Design review: a minibinder for a DUF327 domain-containing protein

The target is a DUF327 domain-containing protein from Proteinivoraceae.

Target sequence: MARIVNSKTSPSNSKLIDNIKFQRITDVEQKHSPFELQFKISHLKKELDQLLVDIDKQGQVLTKTMTLKDLKKYRSLISAFIKKATEEMYNLKILNGDYFNPHKQYIVIEKIDEQLEEITQNLLNEEKDNLFILDKINYIKGLLLNIAI

Starting binder sequence: QNEQQLINKLQKEAKSLLKILLREHKKKVNEEEEEEGDDGGDDDETLRKRIKKRIERFDEFDDIIDILLALEDILEEALYEKLKKKKKKKKK

Structure prediction before any mutation:
């Protein structure tokens, strides 16, 4: 809440804007059930956890098959996870008064894309390396945990 | 023999095309990152827009993979049919 930043005590214009925001936020909190919001967050968290399980399973499949077809399935699951974490979960946590760091999310997504590119290049080379791909899959799993948590 | 050479050439060209498309995709992503990095004081809304844009480019890459998977399926079917015909002729 911008009004909480009282150290920014400035001319009456800034004070008026802060007062308006405070009144709206207070009214919304009184009218909305925090249980409904927490239930939605918990449900979405379960969906993200299930996607992580599916991603890990498909990653293991990719390590064994080493095909572009299985890479695409892996990427599709990762895309679904990232969309849910950066859109649906983000919006619910903003309503709940929580804060996500979008800069951290952007960096993590960039790193995931870099790892996927390295996997893709390995799959296109004749000298394929299952351990290389397995290492990348495990690294991506850690990165995905950083997006949702 | 000419069919086999054509199929092998098409597979090599499809693989080359994929490498080119992957390189161009990476260049596009890097160029967009450098432009966005000029705003060192980005607020949360600007970063959220950049995240959405990066996810869209991630999904566009899947379309490139789909095209190449379709080409690979076509070439594999052609190779399989050619090998099946050679096996029949040798048995006769």

Every complex described here is modeled, and every outcome is a prediction from those models rather than a measurement.

1. The first candidate changes R to K at position 50, in the binder's second helix, and ranks about level with the starting design, which remains the reference. Both side chains lie against target Y106, suggesting that either long, basic residue can cover this ring. Elsewhere, binder K12 gains a salt bridge to target E126, while binder R54 loses contact with target Y106.

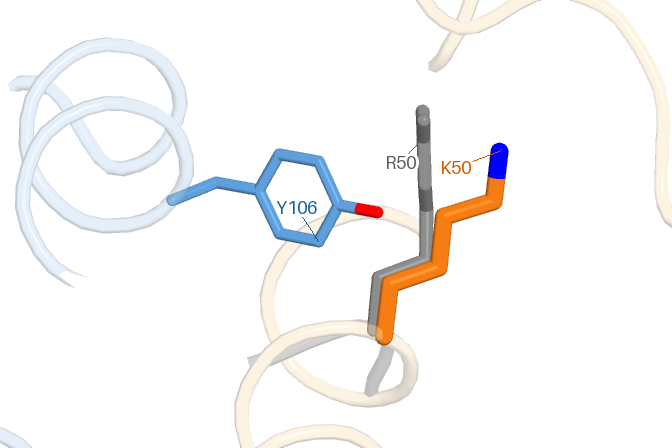
R to K at position 50 beside target Y106, with the old side chain in gray, the new one in orange and the target residue in blue. These views use one predicted model apiece and draw its polar contacts as dashes; a bond that most other predictions lack is treated as absent in the text.

2. Changing I to E at position 65, further along the second helix, is expected to reduce affinity sharply. In the reference, I65 rests against target K72; with glutamate, the binder cannot be placed reliably on the target. A negative charge might seem a natural partner for lysine, but the site probably needs a nonpolar group against the lysine's hydrocarbon stem.

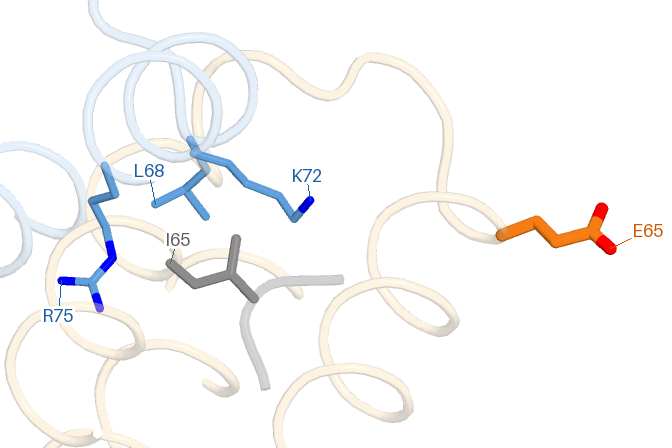
I to E at position 65, overlaid on the reference pose, with target L68, K72 and R75.

3. With K to Y at position 19, in the first helix, predicted affinity holds about steady. The lysine's packing against target L124 gives way to a hydrogen bond from the tyrosine to target N125. This looks like an even exchange, and the reference keeps K19.

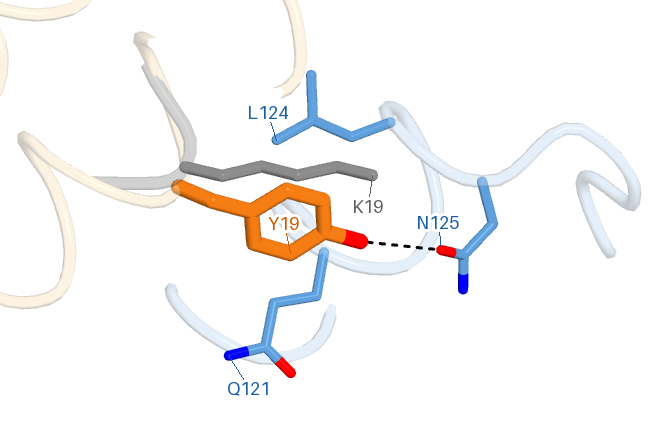
K to Y at position 19, with target Q121, L124 and N125.

4. This candidate changes I to L at position 65, and predicted affinity rises. Leucine keeps the contact with target K72, and nearby binder D62 now packs against target K72 and R75. Leucine is similarly nonpolar but branches further from the backbone, which may let this stretch of helix settle more snugly. The candidate becomes the reference.

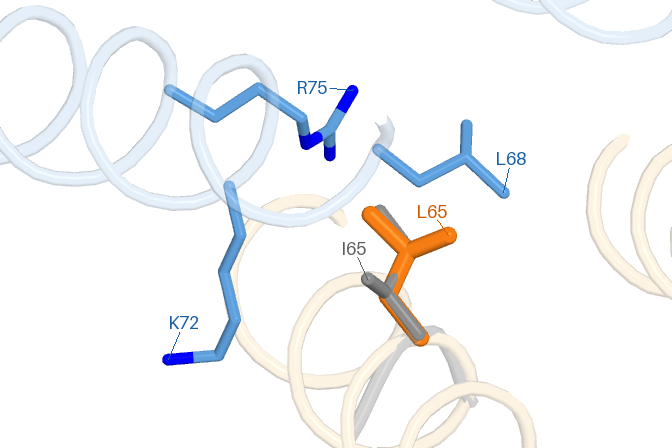
I to L at position 65, with target L68, K72 and R75.

5. A change of E to F at position 72, in the second helix, ranks far worse. Binder E72 has no consistent contact with the target, yet replacing it leaves the arrangement of the complex uncertain. The contacts do not explain the loss, and E72 stays.

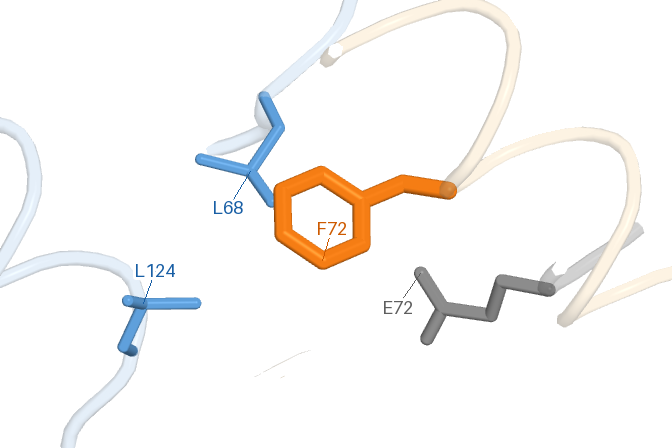
E to F at position 72, overlaid on the reference pose, with target L68 and L124.

6. R to K at position 50 returns, now alongside L65, and is expected to leave affinity essentially unchanged. Lysine again takes over the contact with target Y106, while packing is lost between binder K26 and target E117 and between binder D62 and target R75. The two basic residues appear interchangeable here, and the reference retains arginine.

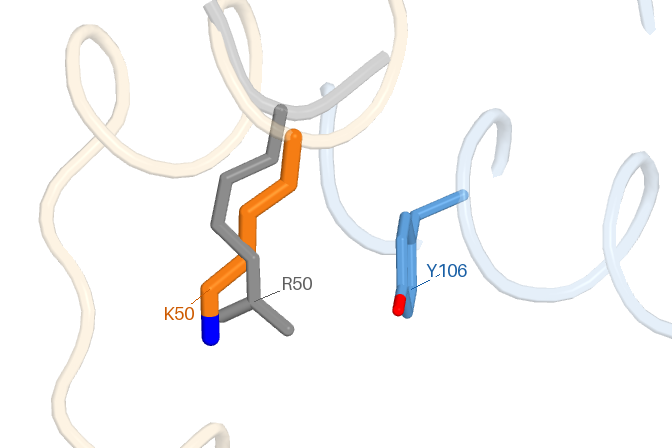
R to K at position 50, next to target Y106.

7. Predicted affinity falls steeply with F to Q at position 61, in the second helix. The reference's phenylalanine lies against target R75, whereas the candidate has no dependable binding geometry. An aromatic ring offers arginine a broad surface to pack on, which the smaller, polar glutamine probably cannot supply. The change is dropped.

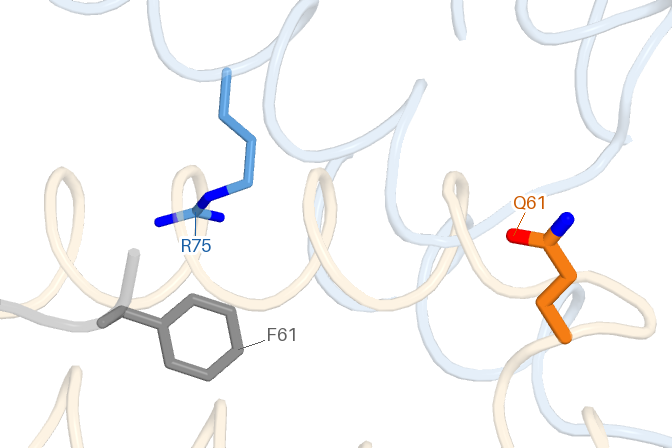
F to Q at position 61, overlaid on the reference pose, with target R75.

8. Changing L to Y at position 68, in the second helix, is expected to enhance affinity greatly. The binder's leucine makes no lasting contact, but the tyrosine reaches the target's own L68, so the longer side chain plausibly extends the interface over an unused nonpolar patch. Binder F61 also gains contact with target T120, while L22, K26 and E33 in the binder's first helix lose packing against target T120, E117 and Y106, respectively. This candidate, carrying L65 and Y68, becomes the reference.

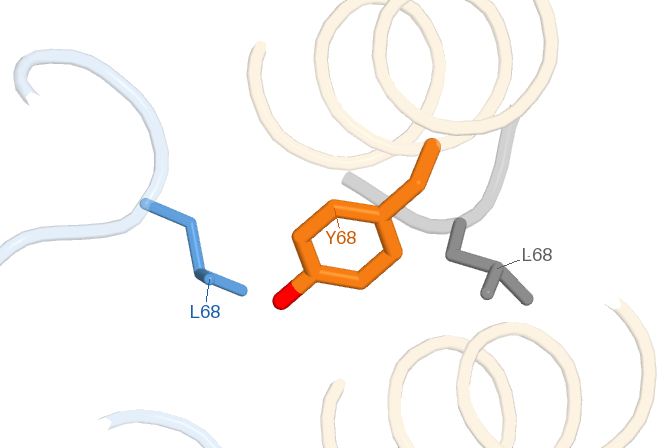
L to Y at binder position 68, with the target's L68.

9. The candidate with K to G at position 52, in the second helix, ranks worse and is set aside. K52 only grazes target E87, and glycine has no regular partner at all. Since little direct contact is lost, the cost may come from glycine's tendency to loosen a helix, or from removing a positive charge near that glutamate.

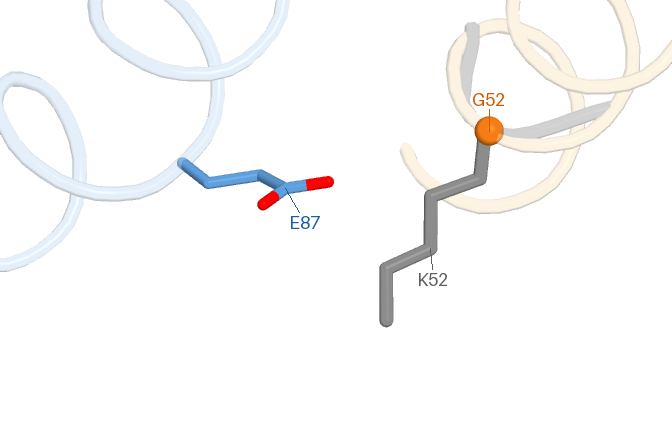
K to G at position 52, with target E87.

10. With L to H at position 69, in the second helix, predicted affinity falls a long way. Binder L69 nestles among target L68, K69 and K72, and with histidine no trustworthy placement of the binder emerges. A leucine and the stems of lysines likely form a greasy surface that suits a polar ring poorly. L69 is retained.

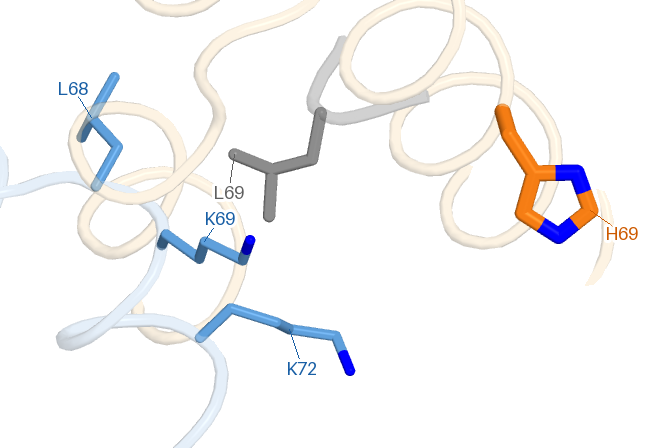
L to H at position 69, overlaid on the reference pose, with target L68, K69 and K72.

11. E to K at position 35, in the first helix, makes no appreciable difference to predicted affinity. Neither residue engages the target consistently, which probably explains why even a charge reversal is tolerated. The reference stands.

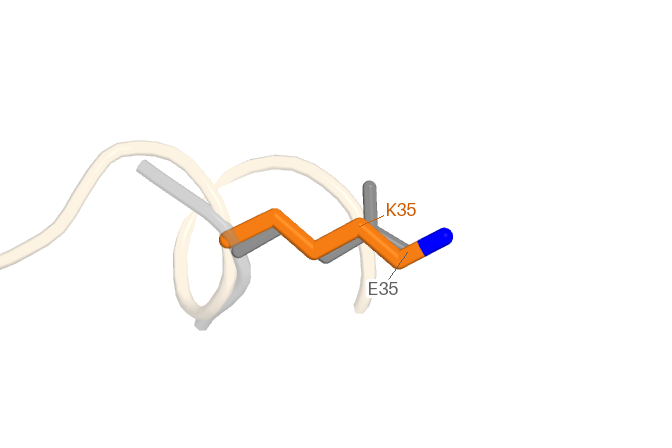
E to K at position 35, with no target residue near enough to be drawn.

12. This candidate changes F to Y at position 61 and ranks about the same as the reference. Tyrosine preserves the packing against target R75 and T120, adds contact with target E117, and hydrogen-bonds to both E117 and T120. Meanwhile, binder K26 loses its salt bridge to E117, perhaps offsetting the gain. Taken with the glutamine result, this suggests that the aromatic ring is what matters. F61 stays.

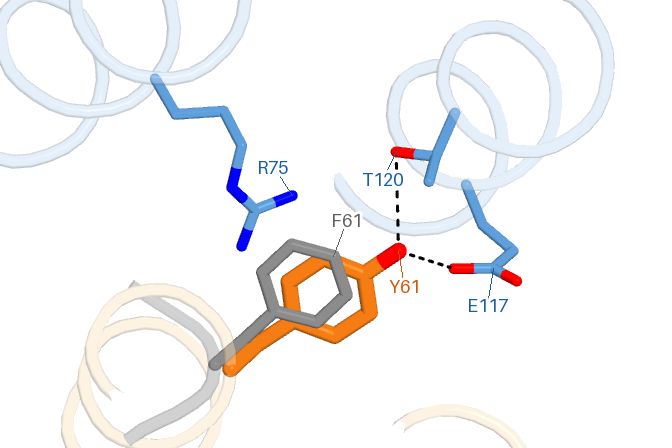
F to Y at position 61, with target R75, E117 and T120.

13. Predicted affinity stays roughly level with L to R at position 22, in the first helix. Leucine only brushes target T120 and L124. Arginine packs against both and against target Q121, hydrogen-bonds to Q121, and forms a salt bridge with target E117. The cost of ordering a flexible, charged side chain and stripping away its water may cancel these additions. The change is not carried forward.

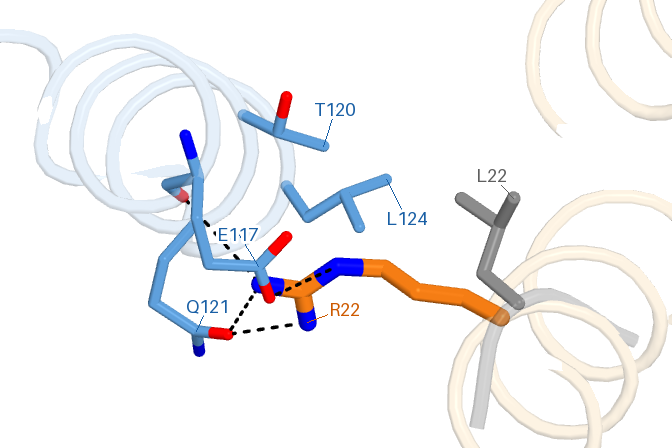
L to R at position 22, with target E117, T120, Q121 and L124.

14. A change of R to H at position 48, early in the second helix, is expected to reduce affinity. Arginine lies against target Y90 and donates a hydrogen bond to the backbone of target T86. Histidine keeps the Y90 contact but not that bond, presumably because it lacks the reach, and it is also mostly uncharged. The reference keeps R48.

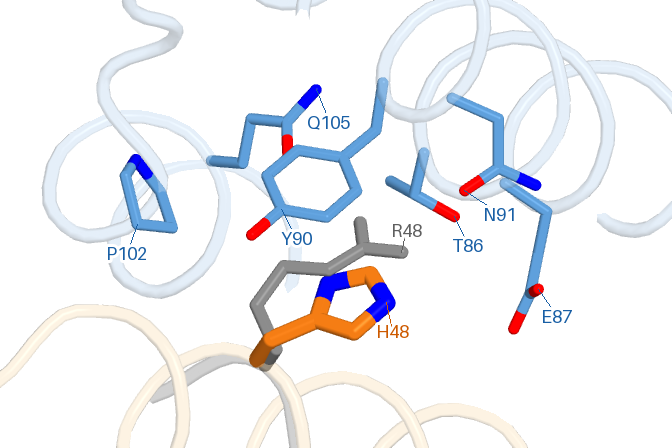
R to H at position 48, with target T86, E87, Y90, N91, P102 and Q105.

15. The candidate with R to E at position 48 ranks far worse and is discarded. Glutamate holds neither target Y90 nor the backbone of target T86, and the binder sits differently on the target. The order of arginine, histidine and glutamate suggests that both interactions count, although the altered placement means the loss may extend beyond this site.

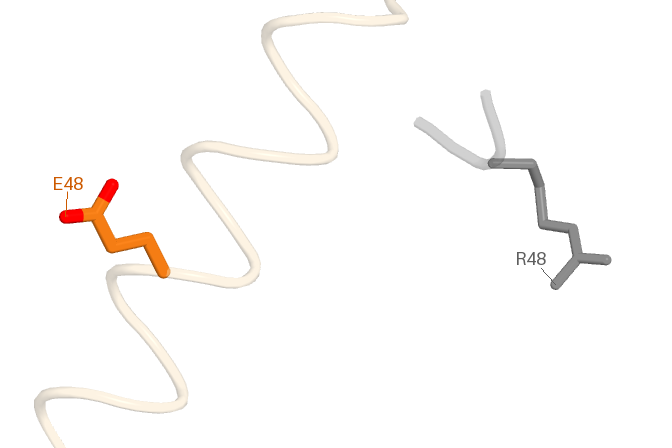
R to E at position 48, with the reference binder overlaid on the candidate's pose and no target residue near enough to be drawn.

16. With Y to F at position 68, predicted affinity falls. Phenylalanine still meets target L68, so the contacts do not account for the difference. Tyrosine's hydroxyl shows no hydrogen bond to the target, though it may suit a ring whose tip is exposed to water. Y68 stays.

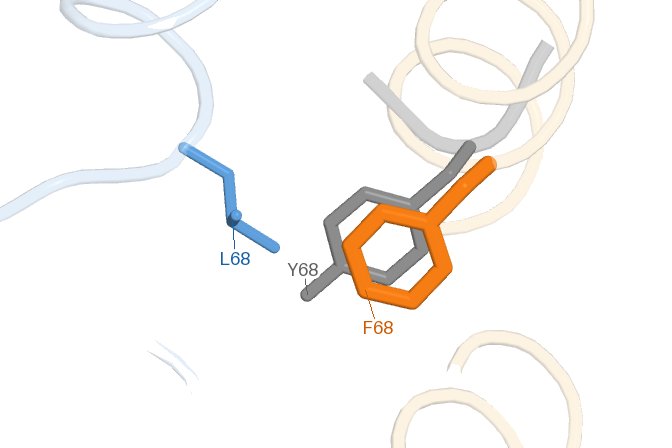
Y to F at binder position 68, with the target's L68.

17. Changing R to E at position 54, in the second helix, is expected to reduce affinity severely. R54 lies across target I109 and E110 and forms a salt bridge with target D113; with glutamate, the binder's position becomes uncertain. The likely cause is that the change removes the salt bridge and brings a negative charge to an already acidic patch. It is not adopted.

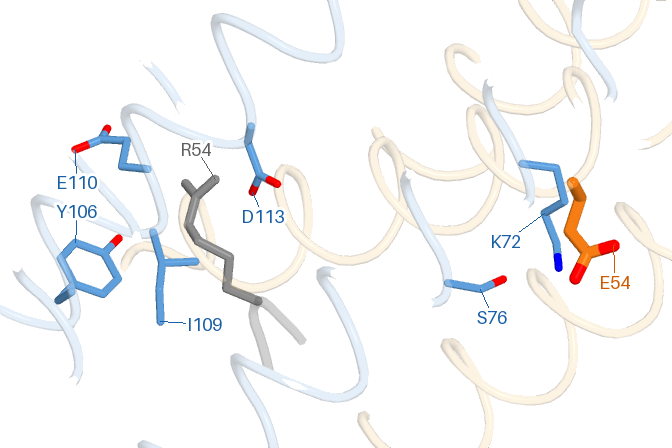
R to E at position 54, overlaid on the reference pose, with target residues including Y106, I109, E110 and D113.

The best design overall is candidate 8, which combines I to L at position 65 with L to Y at position 68. It ranks far better than the starting design, and its interface is modeled with confidence.

Final binder sequence: QNEQQLINKLQKEAKSLLKILLREHKKKVNEEEEEEGDDGGDDDETLRKRIKKRIERFDEFDDILDIYLALEDILEEALYEKLKKKKKKKKK

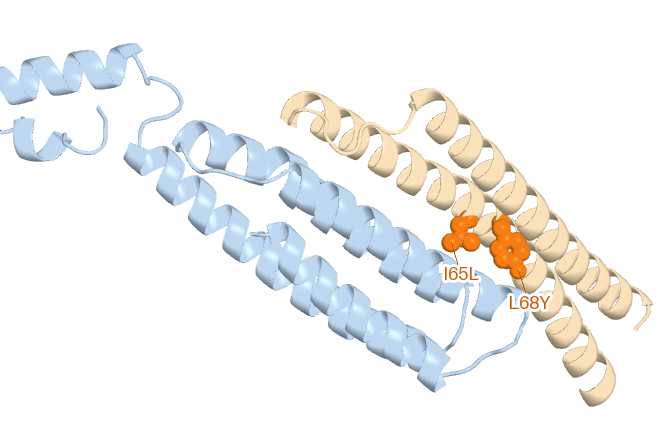
The whole final complex, with the target in pale blue, the binder in pale orange and the changed side chains, L65 and Y68, as orange spheres.

For this target, the predictions favor an interface carried by the binder's second helix. Facing target L68, K69, K72 and R75, they favor nonpolar and aromatic binder residues: F or Y at 61, leucine at 65 and 69, and tyrosine over phenylalanine or leucine at 68. Although that surface is basic, it appears to reward packing against the stems of its side chains. Earlier in the helix, they favor arginine at 48, reaching target Y90 and the T86 backbone, and at 54, pairing with target D113. Binder I51, I55 and F58 add packing, and binder D59, D62 and D66 pair with target K83, R75 and K72, respectively, though no candidate tests these positions.

Binder position 50 accepts R or K, and the changes tried at 19, 22 and 35 in the first helix are about neutral, so extra polar contacts alone need not raise predicted affinity. The changes to avoid are those that trade the packing residues at 61, 65 or 69 for strongly polar ones, put an acid at 48 or 54, or place histidine at 48, glycine at 52 or phenylalanine at 72.